# Shaping a minibinder against a Barnesiella PepSY-like protein

A tryptophan stood out from a loop at this binding site, offering a broad aromatic surface among charged neighbours. It belonged to the target, a putative beta-lactamase-inhibitor-like PepSY-like domain-containing protein from Barnesiella. All structures and binding outcomes described here were computational predictions, and none was measured.

Target sequence: MKNYLYLIVLFSMIALGIGPGRGGNRANDRKISMSELPSPARQLLKTYFPGARVLQCVHSRTWDEYGVKVSGGYELGFDRQGHWEEIESDDKPLSLELVKLLPAPVVEYLEQHYPGAKVESMEQRKNVYKITLAYPDTHLYFSKSGEFVKARGDD

Starting minibinder, 87 residues: MDEETKKTLEEIREYMKETQKELLGYFASFQSKTEEEKKATYKRVEELYKIFVPIHEAYGEKMDKDDRDSLKDVEDLLEFLLEVYSE

The two are predicted to dock like this:
Amino acid sequence: MKNYLYLIVLFSMIALGIGPGRGGNRANDRKISMSELPSPARQLLKTYFPGARVLQCVHSRTWDEYGVKVSGGYELGFDRQGHWEEIESDDKPLSLELVKLLPAPVVEYLEQHYPGAKVESMEQRKNVYKITLAYPDTHLYFSKSGEFVKARGDD
Amino acid sequence: MDEETKKTLEEIREYMKETQKELLGYFASFQSKTEEEKKATYKRVEELYKIFVPIHEAYGEKMDKDDRDSLKDVEDLLEFLLEVYSE
Repeated sequence: MKNYLYLIVLFSMIALGIGPGRGGNRANDRKISMSELPSPARQLLKTYFPGARVLQCVHSRTWDEYGVKVSGGYELGFDRQGHWEEIESDDKPLSLELVKLLPAPVVEYLEQHYPGAKVESMEQRKNVYKITLAYPDTHLYFSKSGEFVKARGDD
Repeated sequence: MDEETKKTLEEIREYMKETQKELLGYFASFQSKTEEEKKATYKRVEELYKIFVPIHEAYGEKMDKDDRDSLKDVEDLLEFLLEVYSE
């Protein structure tokens, strides 16, 4: 890193302080209509949540992401192109049909090592998959290729 | 946009590329590291996180779409790696 850039970043850190994680910027979320969601997000909702009501749609300007609350206790996150990044349930486990959105190696790992486990949430980013099991309370991390990286229990 | 800001954004772009390469390495090597190496990696990721939060706050809205995608990729890796490398 060039010395000039390092100094600019250091002064910015001092002036702004060390902010909270991604969740701390939720104040920049704005309510939007469902028609403002990108097409892939709308299609996913139609396919996997038929008959469900969309309770709220938001756009996060800070993270350039979309959030959607759906009836039945579901929350979904999408990137700026409308591809899913997070699907979470606060009540029922995610359906098998939803879980199969994950790569086959990840699904196979869950079946082999956590048979019958209830998937509470699943998350994907460009380089990672993260699955949260409600029982046992476990976080599983996989590479983009679907290789297992870590299981972390809730302590 | 003034010339100083354009220069800074170009420097940030190069820094994001180098940082993403470094972070992907930490993801790929997690299982092969000793506990001491994992602790050192956590500290490095934490340091990088503290650098990128103010970059995003000061420059995020000034970036074009490609640079914002790169920033998101780096920030996602940072958050994921803090979880993976945490005790």

The binder's third helix ran from that tryptophan, W63, past charged target residues to Y141, while its first helix lay against the target around V149. Each trial made one change to the parent sequence, meaning the best design up to that point.

## Acidic side chains on the third helix

D73Q left the modelled interface about as good as before. The binder's aspartate had formed a salt bridge with target K126, and glutamine still rested against that lysine, suggesting that the charge mattered little. The parent sequence was retained, as after every tie or loss.

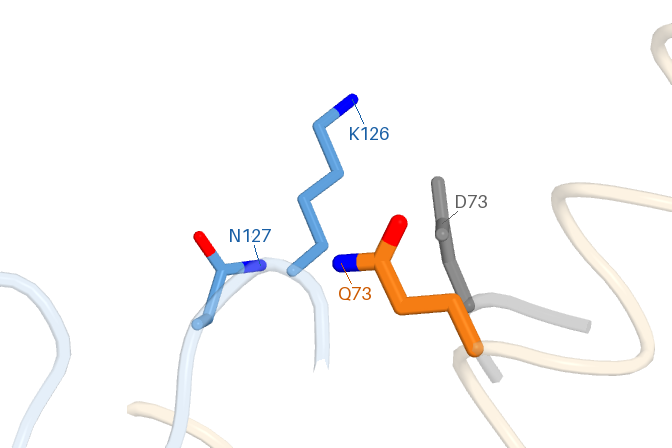
D73Q beside target K126 and N127, with the old side chain gray, the new one orange and target residues blue. Here and below, any dashes link polar atoms that lie close in one sampled model; the description keeps to bonds found in a majority of the models.

E83W was strongly disfavored by the calculation. Glutamate had paired with target K130 while lying against Y141 and hydrogen bonding to it. The tryptophan variant could not be placed reliably, so the cause was uncertain, although a bulky neutral ring could not have replaced the salt bridge.

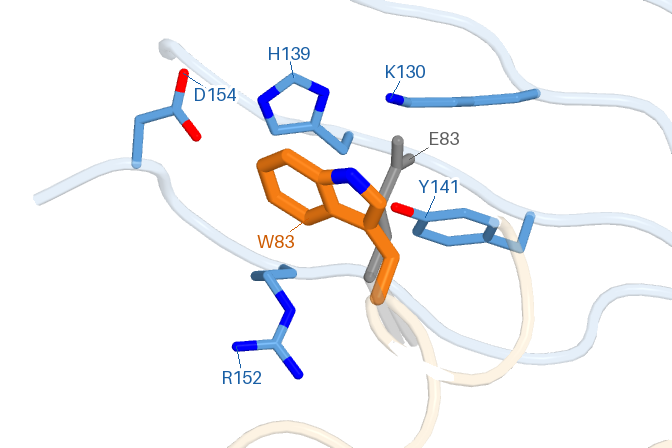
E83W with target K130, Y141 and R152.

## Along the first helix

With F30M, the modelled interface deteriorated. Phenylalanine had covered target V149 and K150, whereas methionine reached only K150. A flat ring probably fitted the valine and the lysine's hydrocarbon stem better than a narrow, flexible chain did.

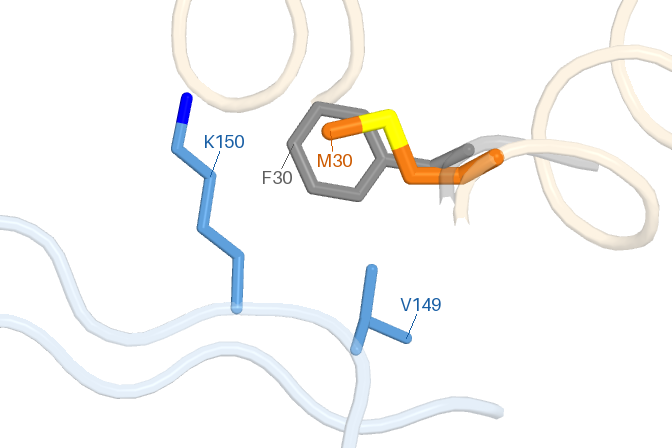
F30M next to target V149 and K150.

F30D was far inferior by the score. Aspartate only grazed target V149 and K150, the binder moved, and the backbone hydrogen bond from binder S86 to K150 disappeared. Despite the nearby lysine, this position apparently called for nonpolar bulk over negative charge.

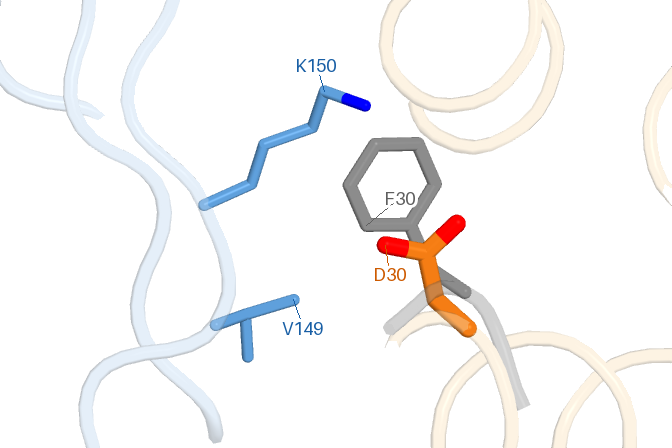
F30D next to target V149 and K150.

E11R made no appreciable difference to the calculation. Glutamate had lacked a consistent partner, while arginine, in an altered pose, touched target I8 and hydrogen bonded to S12. Added contacts alone did not make a better design.

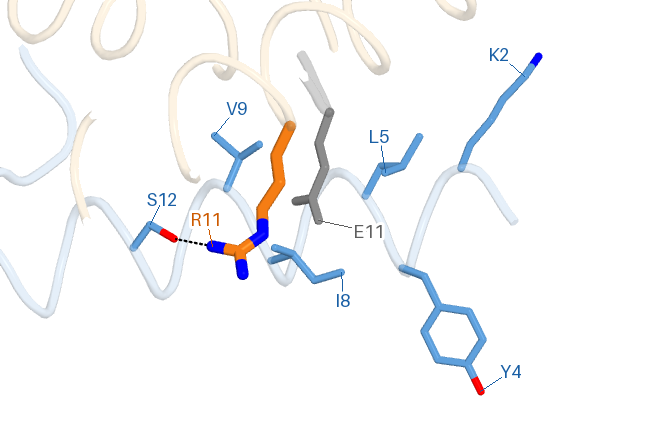
E11R near target Y4, I8 and S12.

## The tryptophan loop and its charged surroundings

E75F improved the modelled interface and entered the parent sequence. Both side chains lay against target W63, but an aromatic ring plausibly suited the indole better than a carboxylate did. The binder also resettled, its R68 forming a salt bridge with target D64 and its D69 a hydrogen bond with Q81, so the benefit may not have been purely local.

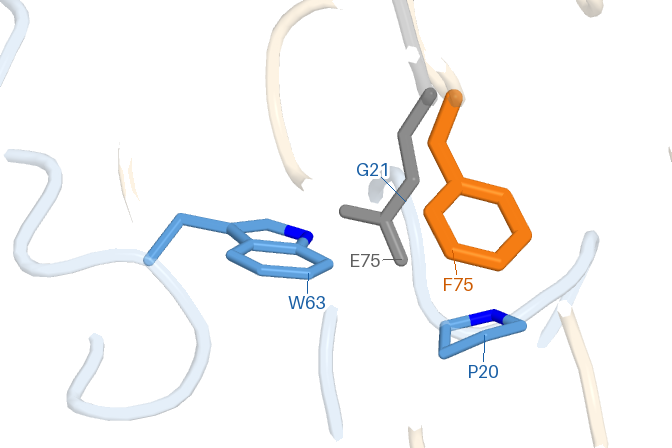
E75F with target P20, G21 and W63.

H56L, on the second helix, scored level with the new parent sequence. Leucine leaned on target W63 as histidine had, and a shift in pose traded contacts elsewhere. Histidine's polar ring seemed dispensable.

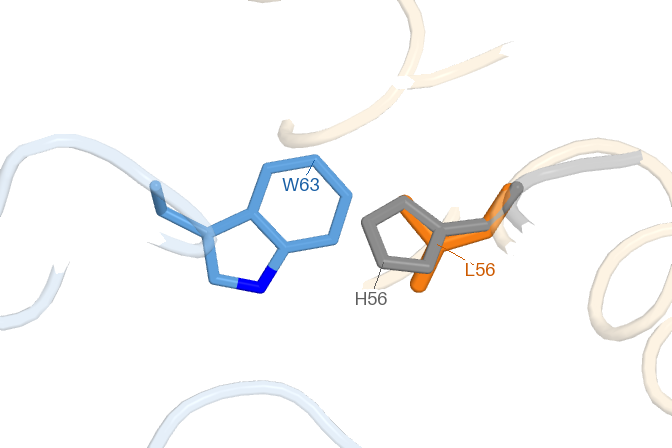
H56L beside target W63, with the old binder laid onto the new pose.

The calculation disfavored L71Y. Tyrosine kept leucine's contact with target W63, but the binder shifted and its H56 lost touch with that residue. The larger ring may have crowded the side chains around the tryptophan.

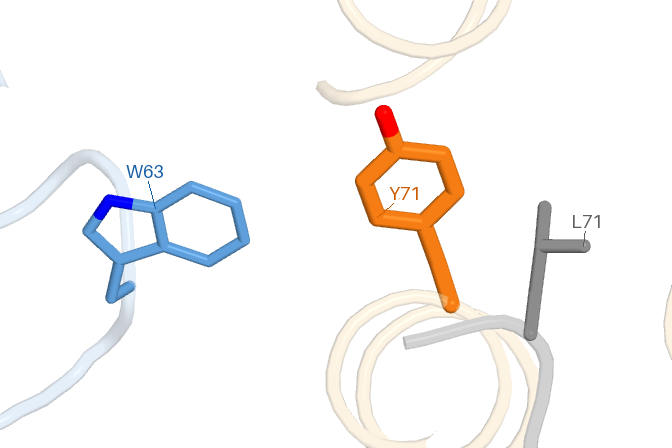
L71Y beside target W63.

D76M was neither favored nor disfavored. Aspartate had formed a salt bridge with target R22 but also sat near the like-charged E85. Methionine shed both interactions, stayed against target R125 and reached I18, so gains and losses may have cancelled.

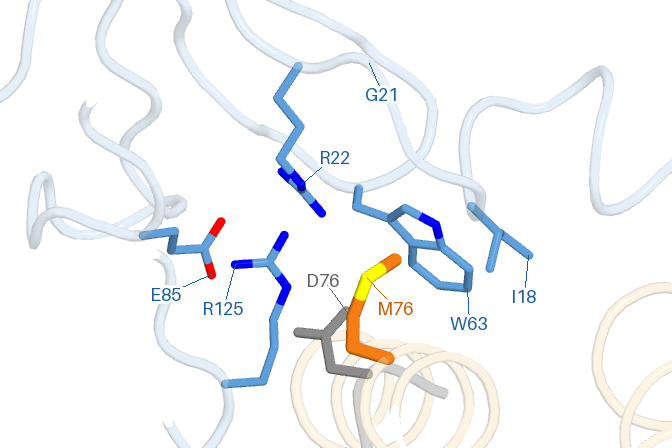
D76M among target I18, R22, E85 and R125.

After D66L, the score was essentially unchanged. Both side chains merely brushed target R80, which presumably left leucine little surface to bury.

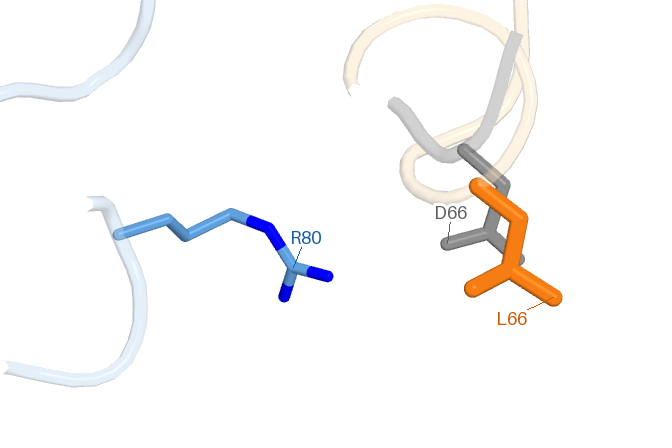
D66L near target R80.

K72I proved inferior by the score. Lysine had rested on target W63 and formed salt bridges with E65 and E85, despite the positive charge of R125 nearby. Isoleucine kept only the W63 contact as the binder moved, pointing to lost charge pairing as the likely cost.

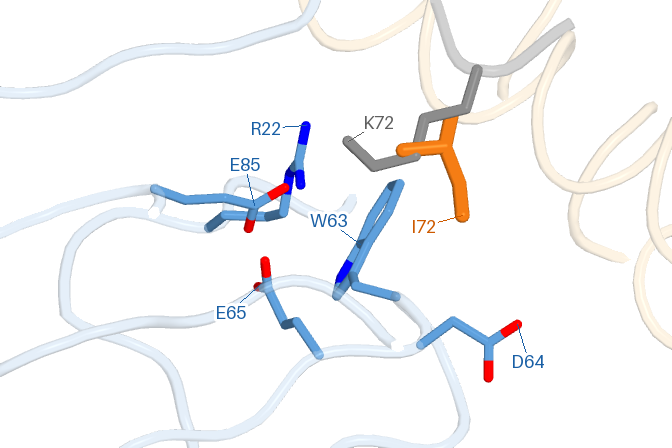
K72I with target W63, E65 and E85.

The modelled interface deteriorated sharply with K72M. Methionine touched target R22 and W63 in a shifted pose, but could not pair with the glutamates. A chain of roughly lysine's shape was apparently not enough without the charge.

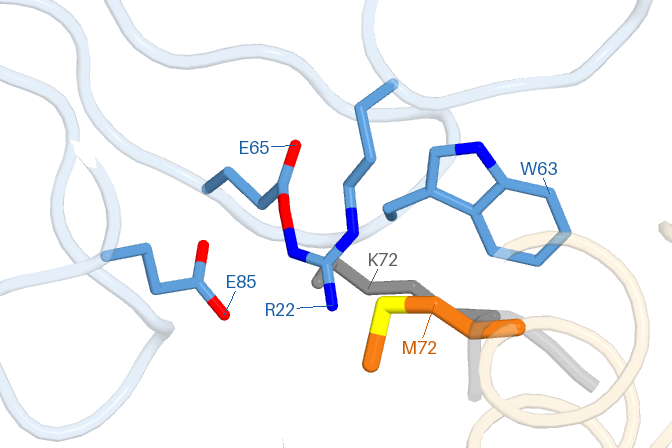
K72M with target R22, W63, E65 and E85.

## The target backbone at V149 and K150

Q31N tied with the parent sequence in the calculation. The shorter asparagine gave up glutamine's packing against target F148 but preserved the hydrogen bond to the V149 backbone, so either amide seemed adequate.

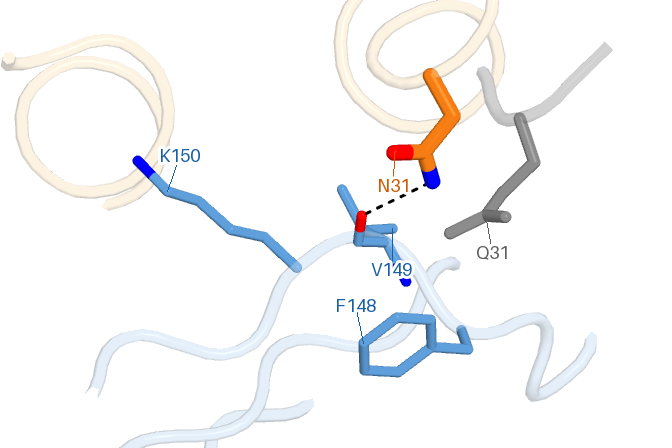
Q31N beside target F148, V149 and K150.

S86D had little effect on the score. This binder loop position kept its backbone hydrogen bond with target K150, an interaction that apparently did not depend on serine's side chain.

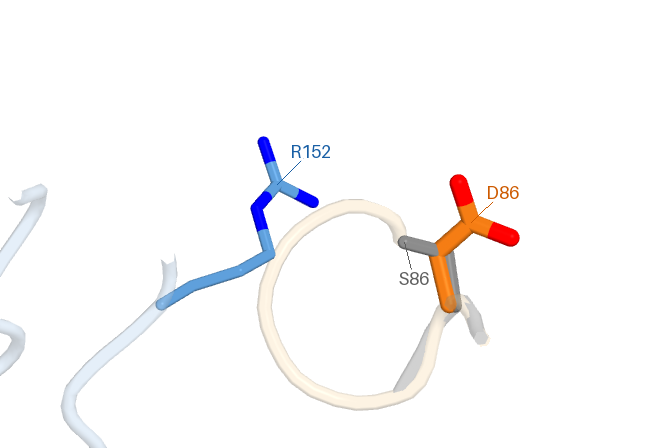
S86D near target R152, with the old binder laid onto the new pose.

## The third helix opposite W63

K72Y was heavily disfavored by the calculation. Tyrosine lay against target W63 and hydrogen bonded to the T62 backbone, but lysine's salt bridges to E65 and E85 were gone. Every uncharged replacement shared that loss, though the contacts did not clearly explain why isoleucine suffered less.

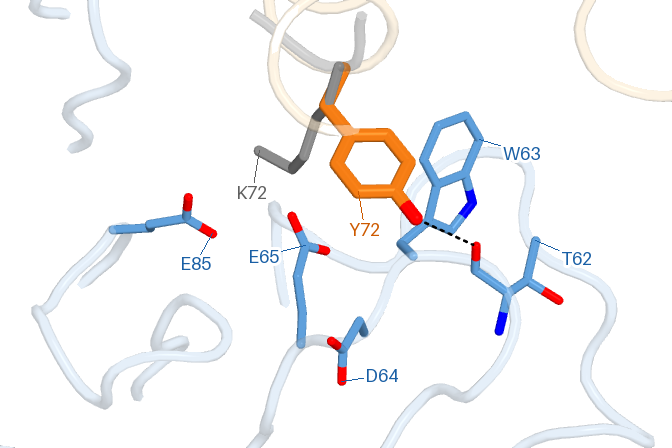
K72Y with target T62, W63, E65 and E85.

L71I left the modelled interface neither better nor worse. Isoleucine only skimmed target W63, where leucine had nestled against it. Set beside L71Y, this suggested that the position tolerated lighter contact more readily than extra bulk.

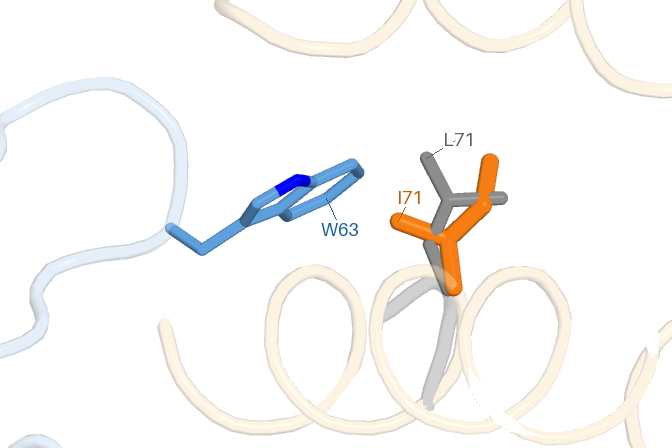
L71I beside target W63, with the old binder laid onto the new pose.

## The patch around target V128 and S143

F27I was superior by the score and was carried forward. In the parent sequence, phenylalanine had contacted target V128, whereas isoleucine met S143. As the binder repositioned, its L24 regained target N127, its F80 regained Y141, and its Q31 again hydrogen bonded to the F148 backbone, while the links from binder R68 to D64 and from D69 to Q81 lapsed. The smaller side chain may have let its neighbours seat more closely.

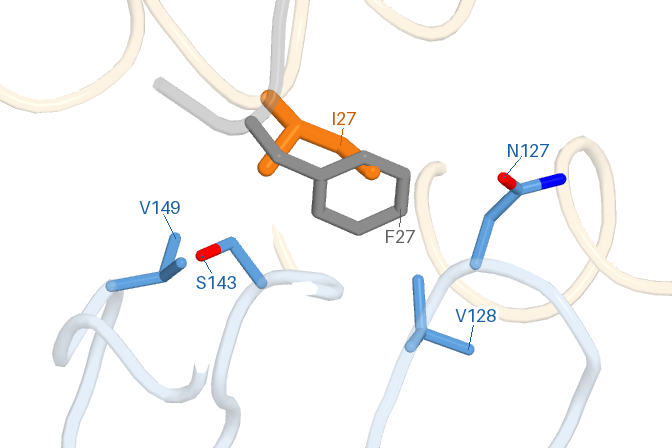
F27I among target N127, V128, S143 and V149.

## The whole interface

The best design combined E75F/F27I and was far superior to the start by the score, with a confidently predicted interface.

Final sequence: MDEETKKTLEEIREYMKETQKELLGYIASFQSKTEEEKKATYKRVEELYKIFVPIHEAYGEKMDKDDRDSLKDVFDLLEFLLEVYSE

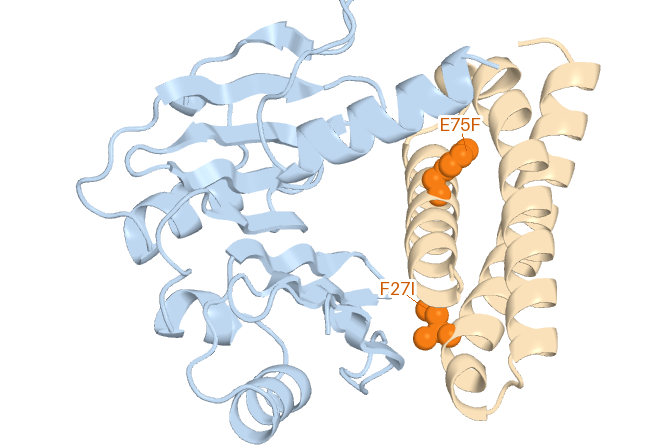
The final complex, with the target pale blue, the binder pale orange and the side chains changed by E75F/F27I as orange spheres.

The predictions favored a binder that surrounded target W63 with nonpolar surface, using phenylalanine at position 75 and a moderately sized aliphatic residue at 71. On the first helix, they preferred phenylalanine at 30, spanning target V149 and K150, but the more compact isoleucine at 27. Charge appeared to count most at binder K72, facing target E65 and E85, and probably at binder E83, facing K130 and Y141, although only tryptophan was tried there.

Binder positions 11, 31, 56, 66, 73, 76 and 86 each accepted the substitution tested without a predicted gain. The calculations argued against removing the positive charge at 72, placing bulky aromatics at 71 or 83, and giving up the ring at 30, especially for an acid.